# Designing a minibinder against the Very short patch repair endonuclease

The target is a bacterial Very short patch repair endonuclease, an enzyme that helps correct DNA mismatches. The site mixes two kinds of chemistry. Greasy and aromatic residues (Ile4, Leu5, Ile17, Phe67, Trp68, Phe86, Trp87) offer surface to bury, while Arg10, Arg16, Arg83 and Lys90 sit among them with positive charges that need partners. A binder has to cover the first group without stranding the second.

Target sequence: MADILTPEQRSYCMSRIQGKDTKPELTVRKIARALGFRYRLHAKSLPGTPDLVFSSRRKVIFVHGCFWHRHSCRYGQVEPKTRREFWLNKLQGNVARDRRNIRNLHRLDWRVLTIWECQTRNPIVLARRLKRFIDAD

The starting binder is a 92-residue minibinder whose helices 1, 2 and 4 supply most of the contacts.

Starting binder sequence: GIEDRVVELTEEKVIKFAKFFKKLLKELKTMSLFELFDLLEDFLSVFYDVPIEEVYELSDEEFDKAIEKAFDILDKKYVLKDGKLIPKSELQ

Folding the sequences together gives this model.
Amino acid sequence: MADILTPEQRSYCMSRIQGKDTKPELTVRKIARALGFRYRLHAKSLPGTPDLVFSSRRKVIFVHGCFWHRHSCRYGQVEPKTRREFWLNKLQGNVARDRRNIRNLHRLDWRVLTIWECQTRNPIVLARRLKRFIDAD
Amino acid sequence: GIEDRVVELTEEKVIKFAKFFKKLLKELKTMSLFELFDLLEDFLSVFYDVPIEEVYELSDEEFDKAIEKAFDILDKKYVLKDGKLIPKSELQ
């Protein structure tokens, strides 16, 4: 007997509208671990609760959805056809908060990398980007 | 809230729900989030018999609860087969 939606399909639908799709973050975590780096997850004591924290190196990584954080790529530059003011206000609020969090982290002498969802598709390029940031003096 | 409303599942509405689920299942991974929200908002307006403007005023939590409740009700009563919602009572 087939349900209309599988539990997996239902969960995915809900995760999309809640902005909780964890696949890009999990990809970054897996590659950082494979490269041999140690990190903490979701440090609530830091501005914006960065997704990965490399405390000994004083570095943090945010993994952002391109839609929700309005990345400059094609996935972040989609425009609403309905409820334009509502959507632009909601998404621009996220952008403003992201900028404040980065500024506050810089004031605390943290170095910050933002990995966008679209940048997690090529694991070789992602690994190089992560290694360059984390290894830098 | 809206999820507490007593809903009538008329034949006309069930036909609309079948079209909604067909599109959702086909395009869930590829449609833009704007398209997904538009689709879900239209679905809730039909399911709960409320004007679309009332759906637009839902908080994020109310929106999520309304979707979960509507999916629960339809999953309990129907299966999707050949593009139609068929009552489970007709299957056994």

All structures and outcomes here were computed, not measured. Each round's mutations were made on the incumbent, the best design so far.

## Round 1: Phe21Tyr/Asp60Arg

In the binder's helix 1, Phe21 packed against the target's Ile4 and Leu5. In helix 4, Asp60 formed a salt bridge with the target's Lys90. The double mutant was a poorer predicted binder, so the incumbent stayed. Tyr21 kept both of its contacts, but Arg60 gave up the salt bridge for a hydrogen bond to the backbone of Ile17. Losing a charge partner for Lys90 may have contributed, though the mutations were not separated.

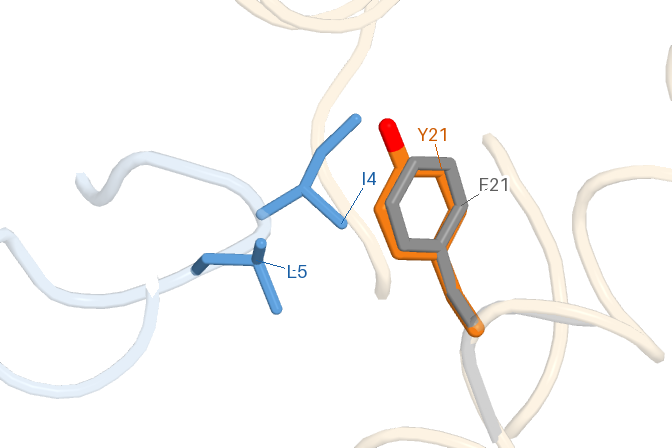
Close-up of Phe21Tyr with the target's Ile4 and Leu5; the old side chain is gray, the new one orange and the target's residues blue. Each close-up shows one of several predicted models, with close polar atoms joined by dashes; some don't hold up in repeat predictions, and the text doesn't count them.

## Round 2: Leu28Met/Leu36Gly

Leu28, in helix 1, packed on the target's Tyr12 and Cys13, and its backbone hydrogen-bonded to Arg16. Leu36, in helix 2, covered Arg16 and Ile17. Together the mutations were predicted to be severely damaging and were dropped. The model gave no reliable placement for either new residue. Glycine has no side chain to bury, which may be part of the problem.

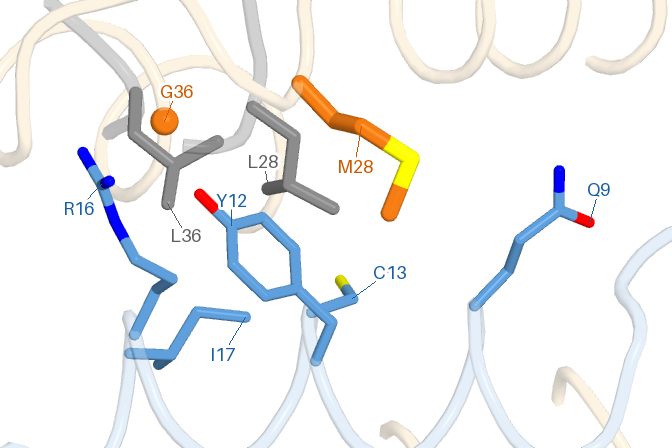
Close-up of Leu28Met/Leu36Gly with the target's Gln9, Tyr12, Cys13, Arg16 and Ile17.

## Round 3: Phe21Thr/Glu68Tyr

Phe21 still packed on Ile4 and Leu5. Glu68, in helix 4, lay against the target's Met14 and held Arg10 through a salt bridge and a backbone hydrogen bond. This pair was predicted to be tolerated, with binding about level, and the incumbent was kept. Thr21 touched only Ile4, and Tyr68 kept Met14 but lost both links to Arg10. The contacts do not explain why those losses cost so little.

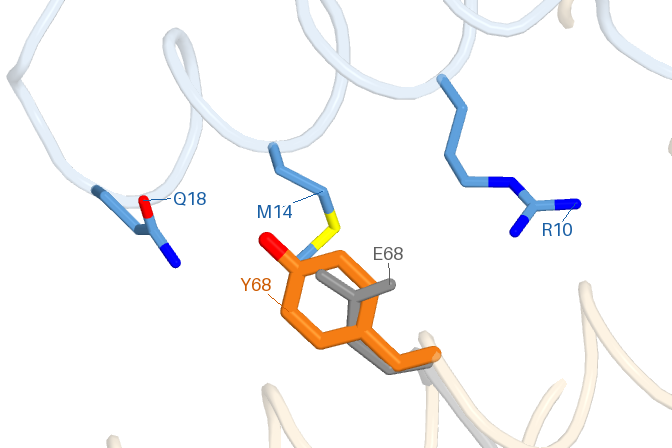
Close-up of Glu68Tyr with the target's Arg10, Met14 and Gln18.

## Round 4: Leu36Tyr/Phe37Trp

Both positions are in helix 2. Leu36 covered Arg16 and Ile17, while its neighbor Phe37 packed on Ile17, Trp68 and Trp87. Binding was predicted to be greatly impaired, and neither mutation was carried forward. No dependable pose emerged for the new side chains. Two larger aromatics side by side may simply have been too bulky for this surface.

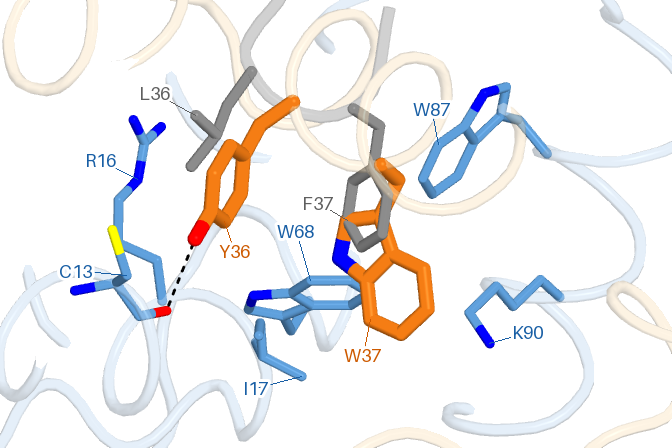
Close-up of Leu36Tyr/Phe37Trp with the target's Cys13, Arg16, Ile17, Trp68, Trp87 and Lys90.

## Round 5: Leu28Asn/Leu36His/Asp38Ser

Leu28 and Leu36 made the greasy contacts already described, and Asp38, also in helix 2, hydrogen-bonded to the target's Thr82. The triple mutant was a far poorer predicted binder, leaving the incumbent in place. Again the mutated residues could not be placed with confidence. Swapping two buried leucines for polar side chains probably hurt, but the three changes cannot be untangled.

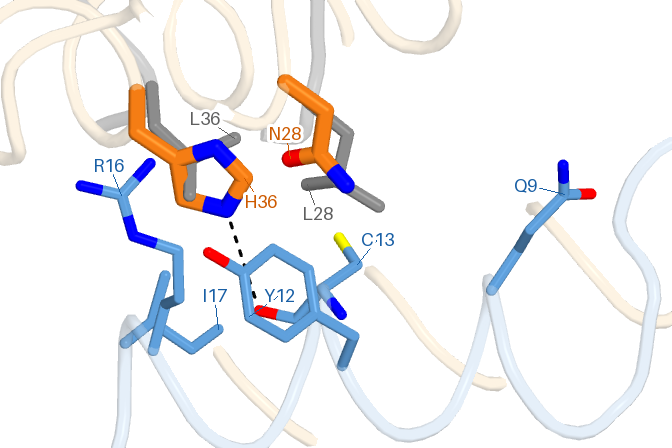
Close-up of Leu28Asn/Leu36His with the target's Gln9, Tyr12, Cys13, Arg16 and Ile17.

## Round 6: Phe34His/Phe71Tyr/Asp75Lys

Phe34, in helix 2, packed on Phe67, Val78, Glu79, Pro80 and Trp87. In helix 4, Phe71 lay on Leu5 and Arg10, while Asp75 only grazed Ile4 and Leu5. The combination was predicted to be highly damaging, and the incumbent survived. The model offered no trustworthy view of the replacements. Histidine is smaller and more polar than phenylalanine, so it may have filled the Phe34 site badly.

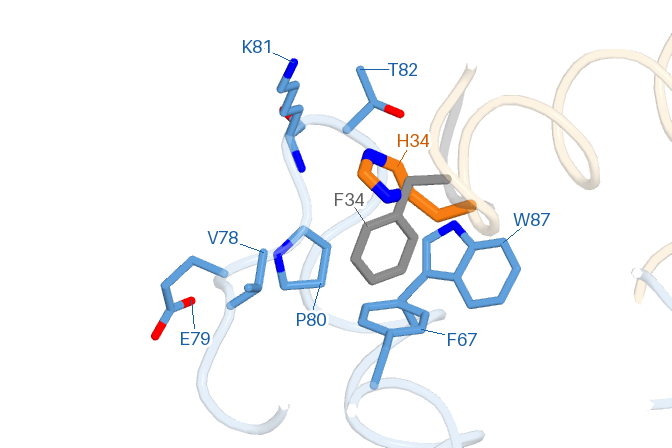
Close-up of Phe34His with the target's Phe67, Val78, Glu79, Pro80, Lys81, Thr82 and Trp87.

## Round 7: Leu36Ile/Glu41Gln/Phe63His

Leu36 covered Arg16 and Ile17. Glu41, in helix 2, formed a salt bridge with the target's Arg83, and Phe63, in helix 4, packed on Ile17. This trio was a far better predicted binder and became the new incumbent, all three mutations included. Ile36 stayed on Arg16, Gln41 hydrogen-bonded to Arg83 and packed on Phe86, and His63 nearly left Ile17. Phe37 also reached Phe86 and Lys90. An uncharged glutamine may sit more easily against Phe86, but no single mutation can claim the gain.

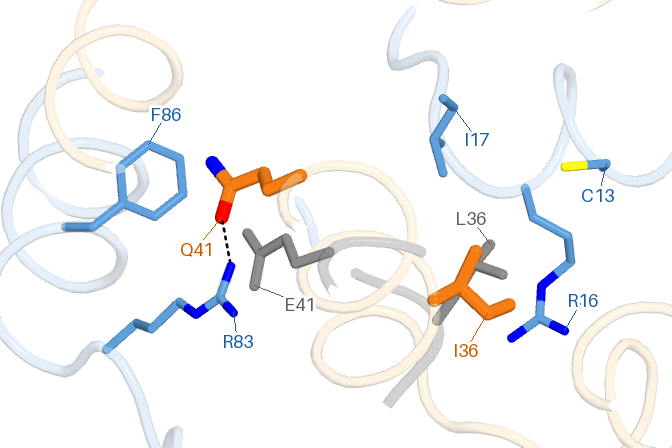
Close-up of Leu36Ile/Glu41Gln with the target's Cys13, Arg16, Ile17, Arg83 and Phe86.

## Round 8: Leu33Asp/Ile36Leu/Asp60Arg

In the new incumbent, Leu33 at helix 2 packed on Arg16 and Phe67, Ile36 lay on Arg16, and Asp60 paired with Lys90. The triple mutant was predicted to bind about equally well, so nothing was carried forward. Asp33 gained a salt bridge with Arg16 and kept Phe67; Leu36 kept Arg16. Arg60 lost Lys90, hydrogen-bonded to the backbone of Ile17 and Gln18, and packed on Gly19 and Trp68. One salt bridge gained may have offset the one lost.

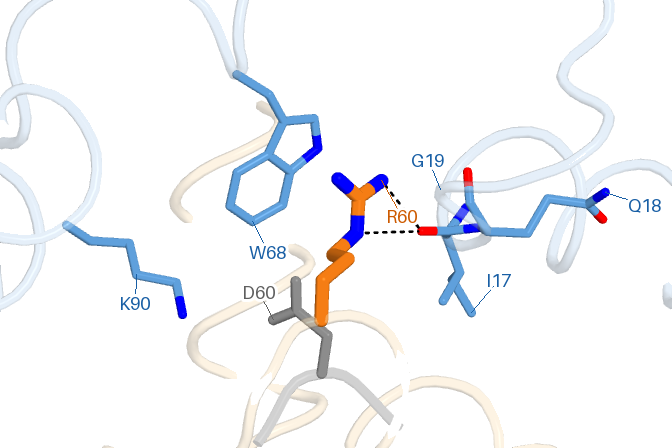
Close-up of Asp60Arg with the target's Ile17, Gln18, Gly19, Trp68 and Lys90.

## Round 9: Leu33Asp/Asp60Arg

This was the previous combination with Ile36 left alone, so the starting contacts were the same. It was predicted to impair binding, and the incumbent remained. Asp33 again paired with Arg16, and Arg60 again exchanged Lys90 for its contacts around Ile17, Gln18, Gly19 and Trp68. The contacts are so similar to Round 8's that they do not explain the poorer result.

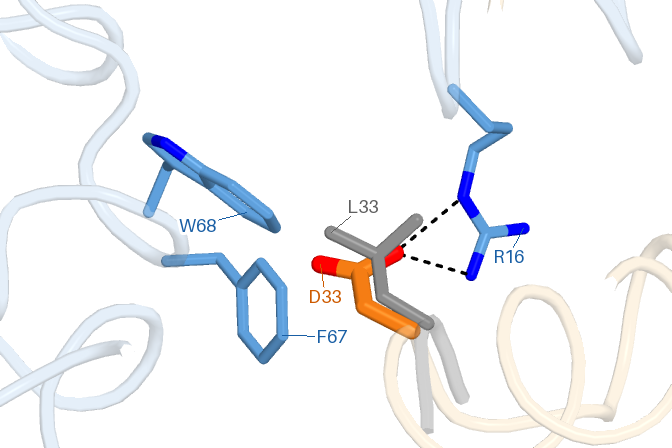
Close-up of Leu33Asp with the target's Arg16, Phe67 and Trp68.

## Round 10: Phe21Tyr/Phe37Leu/Asp42Ile

Phe21 packed on Ile4 and Leu5, and Phe37 on Ile17, Trp68, Phe86, Trp87 and Lys90. Asp42, in helix 2, formed a salt bridge with Arg83. Together the mutations made a far poorer predicted binder and were discarded. Tyr21 kept its contacts, Leu37 lost Phe86 and Lys90 while picking up Phe67, and Ile42 had no steady contact. An uncharged isoleucine cannot pair with Arg83, a plausible part of the cost.

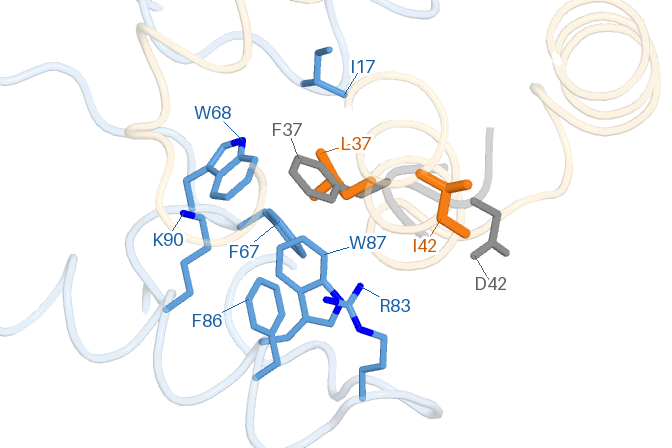
Close-up of Phe37Leu/Asp42Ile with the target's Ile17, Phe67, Trp68, Arg83, Phe86, Trp87 and Lys90.

## Round 11: Leu25Ile/Lys76Ser

Leu25, in helix 1, packed on Leu5; Lys76, in helix 4, had no steady target contact. Predicted binding was essentially unchanged, and the incumbent was retained. Ile25 kept Leu5 and added Gln9, while Ser76 remained uninvolved. Leucine and isoleucine are similar in size and greasiness, which fits the flat result.

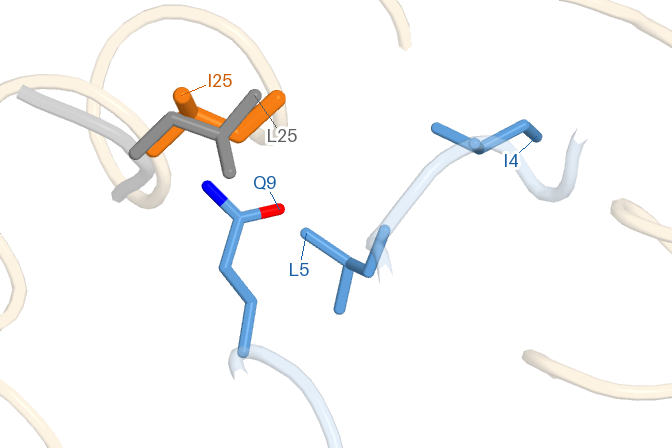
Close-up of Leu25Ile with the target's Ile4, Leu5 and Gln9.

## Round 12: Lys29Leu/Tyr78Phe/Leu91Tyr

Lys29, in helix 1, packed on Tyr12. The binder's Tyr78 only brushed Ile4, and its Leu91 had no steady contact. These mutations were predicted to be tolerated, without displacing the incumbent. Leu29 kept Tyr12, Phe78 still brushed Ile4, and Tyr91 just reached Met1. With the contacts so little altered, a neutral result seems reasonable.

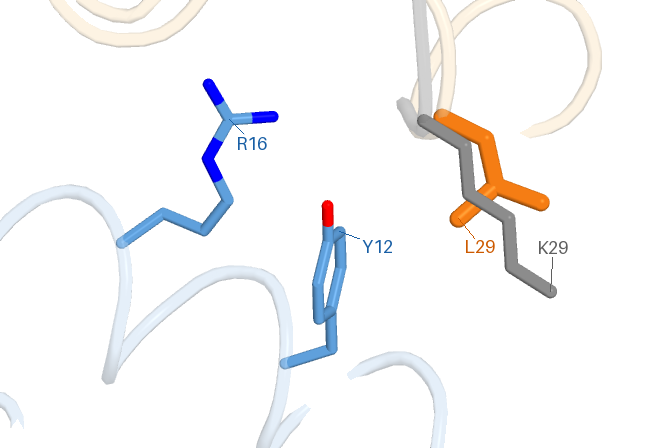
Close-up of Lys29Leu with the target's Tyr12 and Arg16.

## Round 13: Leu28Asp/Phe34Ile

Leu28 packed on Tyr12 and Cys13, with its backbone bonded to Arg16. Phe34 covered Phe67, Val78, Glu79, Pro80, Trp87 and the target's Leu91. Binding was predicted to be greatly impaired, and the incumbent held. Asp28 lost all steady contact, and Ile34 kept only Phe67, Pro80 and Trp87. A charged residue in a greasy spot and a smaller one in an aromatic spot could both have contributed.

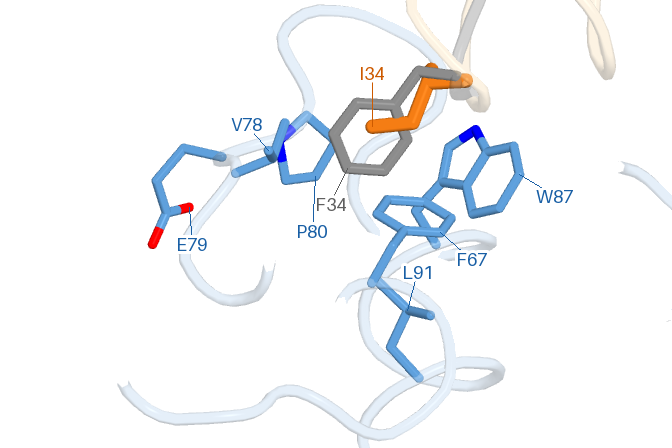
Close-up of Phe34Ile with the target's Phe67, Val78, Glu79, Pro80, Trp87 and Leu91.

## Round 14: Leu28Ala/Phe34Glu/Glu68Asp

Leu28 and Phe34 began with the contacts just described, and Glu68 with its links to Arg10 and Met14. The triple mutant was predicted to be severely damaging and went no further. Ala28 kept only the backbone bond to Arg16. Glu34 gained hydrogen bonds around Lys81 and Thr82 but lost Phe67, and Asp68 swapped Arg10 and Met14 for Gln18. The new polar contacts apparently did not repay the lost greasy packing.

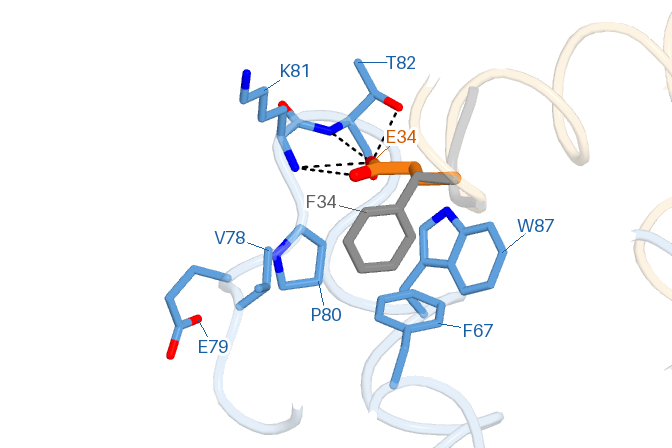
Close-up of Phe34Glu with the target's Phe67, Val78, Glu79, Pro80, Lys81, Thr82 and Trp87.

## Round 15: Leu25Asn/Asp38Tyr/Asp42Trp

Leu25 packed on Leu5. Asp38 formed a salt bridge with Arg83 and hydrogen bonds to Thr82 and Trp87, while Asp42 also paired with Arg83. This was a far poorer predicted binder, and the incumbent stood. The mutated side chains had no dependable pose. Removing two negative charges beside Arg83 is a likely contributor, though Leu25Asn may have added to the harm.

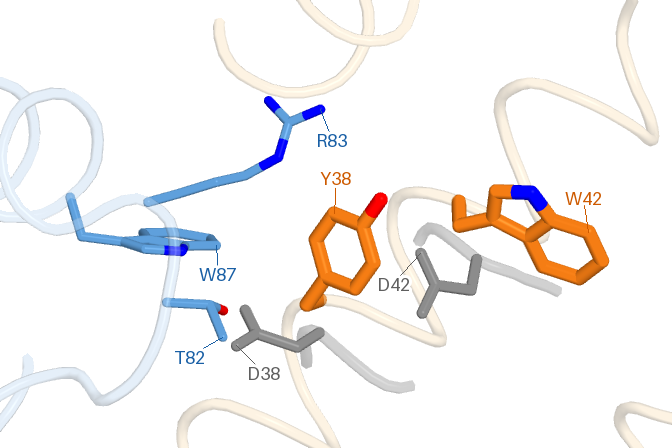
Close-up of Asp38Tyr/Asp42Trp with the target's Thr82, Arg83 and Trp87.

## Round 16: Leu28Met/Leu33Asp

Leu28 packed on Tyr12 and Cys13, and Leu33 on Arg16 and Phe67. The pair was predicted to be advantageous, and both mutations entered the new incumbent. Met28 kept its contacts, including the backbone bond to Arg16, and added Gln9. Asp33 formed a salt bridge with Arg16 while staying on Phe67. The added charge pairing probably helped, but the two mutations were not tested apart.

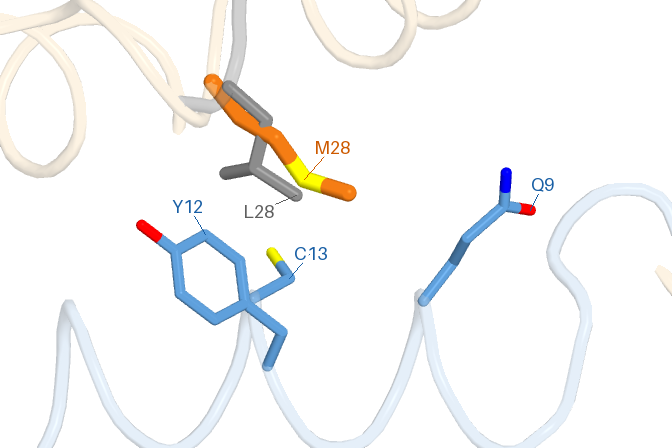
Close-up of Leu28Met with the target's Gln9, Tyr12 and Cys13.

## Round 17: Met28Arg/Tyr78Leu/Lys88Val

Met28 packed on Gln9, Tyr12 and Cys13, the binder's Tyr78 brushed Ile4, and Lys88 lay on Met1. The triple mutant was predicted to be strongly damaging, and the incumbent was unchanged. Arg28 and Val88 had no steady contact, and Leu78 only grazed Ala2 and Ile4. Nearby, Met31 lost its backbone bond to Arg16. A positive charge suits neither the greasy patch nor nearby Arg16, which may explain much of the loss.

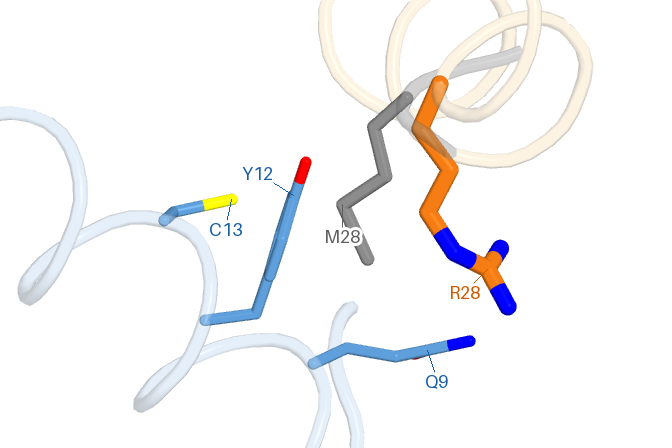
Close-up of Met28Arg with the target's Gln9, Tyr12 and Cys13.

## Where the rounds ended

The overall best was the Round 16 design, carrying Leu28Met, Leu33Asp, Leu36Ile, Glu41Gln and Phe63His. It was a far better predicted binder than the starting design.

Final binder sequence: GIEDRVVELTEEKVIKFAKFFKKLLKEMKTMSDFEIFDLLQDFLSVFYDVPIEEVYELSDEEHDKAIEKAFDILDKKYVLKDGKLIPKSELQ

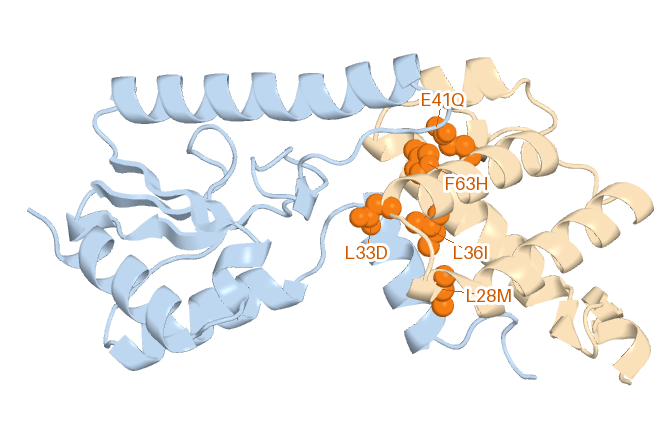
The whole final complex, with the target pale blue, the binder pale orange and the side chains that differ from the start shown as orange spheres.

## What this target wants from a binder

The predictions favor a greasy helix 2 face flanked by negative charges. Position 34 appears to want phenylalanine: histidine, isoleucine and glutamate all appeared in strongly damaging combinations. Position 37 also seems best as phenylalanine, since tryptophan and leucine fared badly in company. Position 36 favors a mid-sized aliphatic, either leucine or isoleucine, over glycine, tyrosine or histidine.

In helix 1, position 28 suits leucine or methionine; alanine and polar or charged residues came only with large losses. Position 25 accepts leucine or isoleucine, while asparagine is suspect.

For the arginines, keep Asp38 and Asp42 near Arg83, and place an aspartate at position 33 for Arg16. Asp60 is worth keeping for Lys90, as arginine there never came with a gain. Glu68 is less clear-cut: its contacts with Arg10 look useful, yet tyrosine was tolerated in one pairing. Most of these mutations were tested together, so these are leanings, not rules.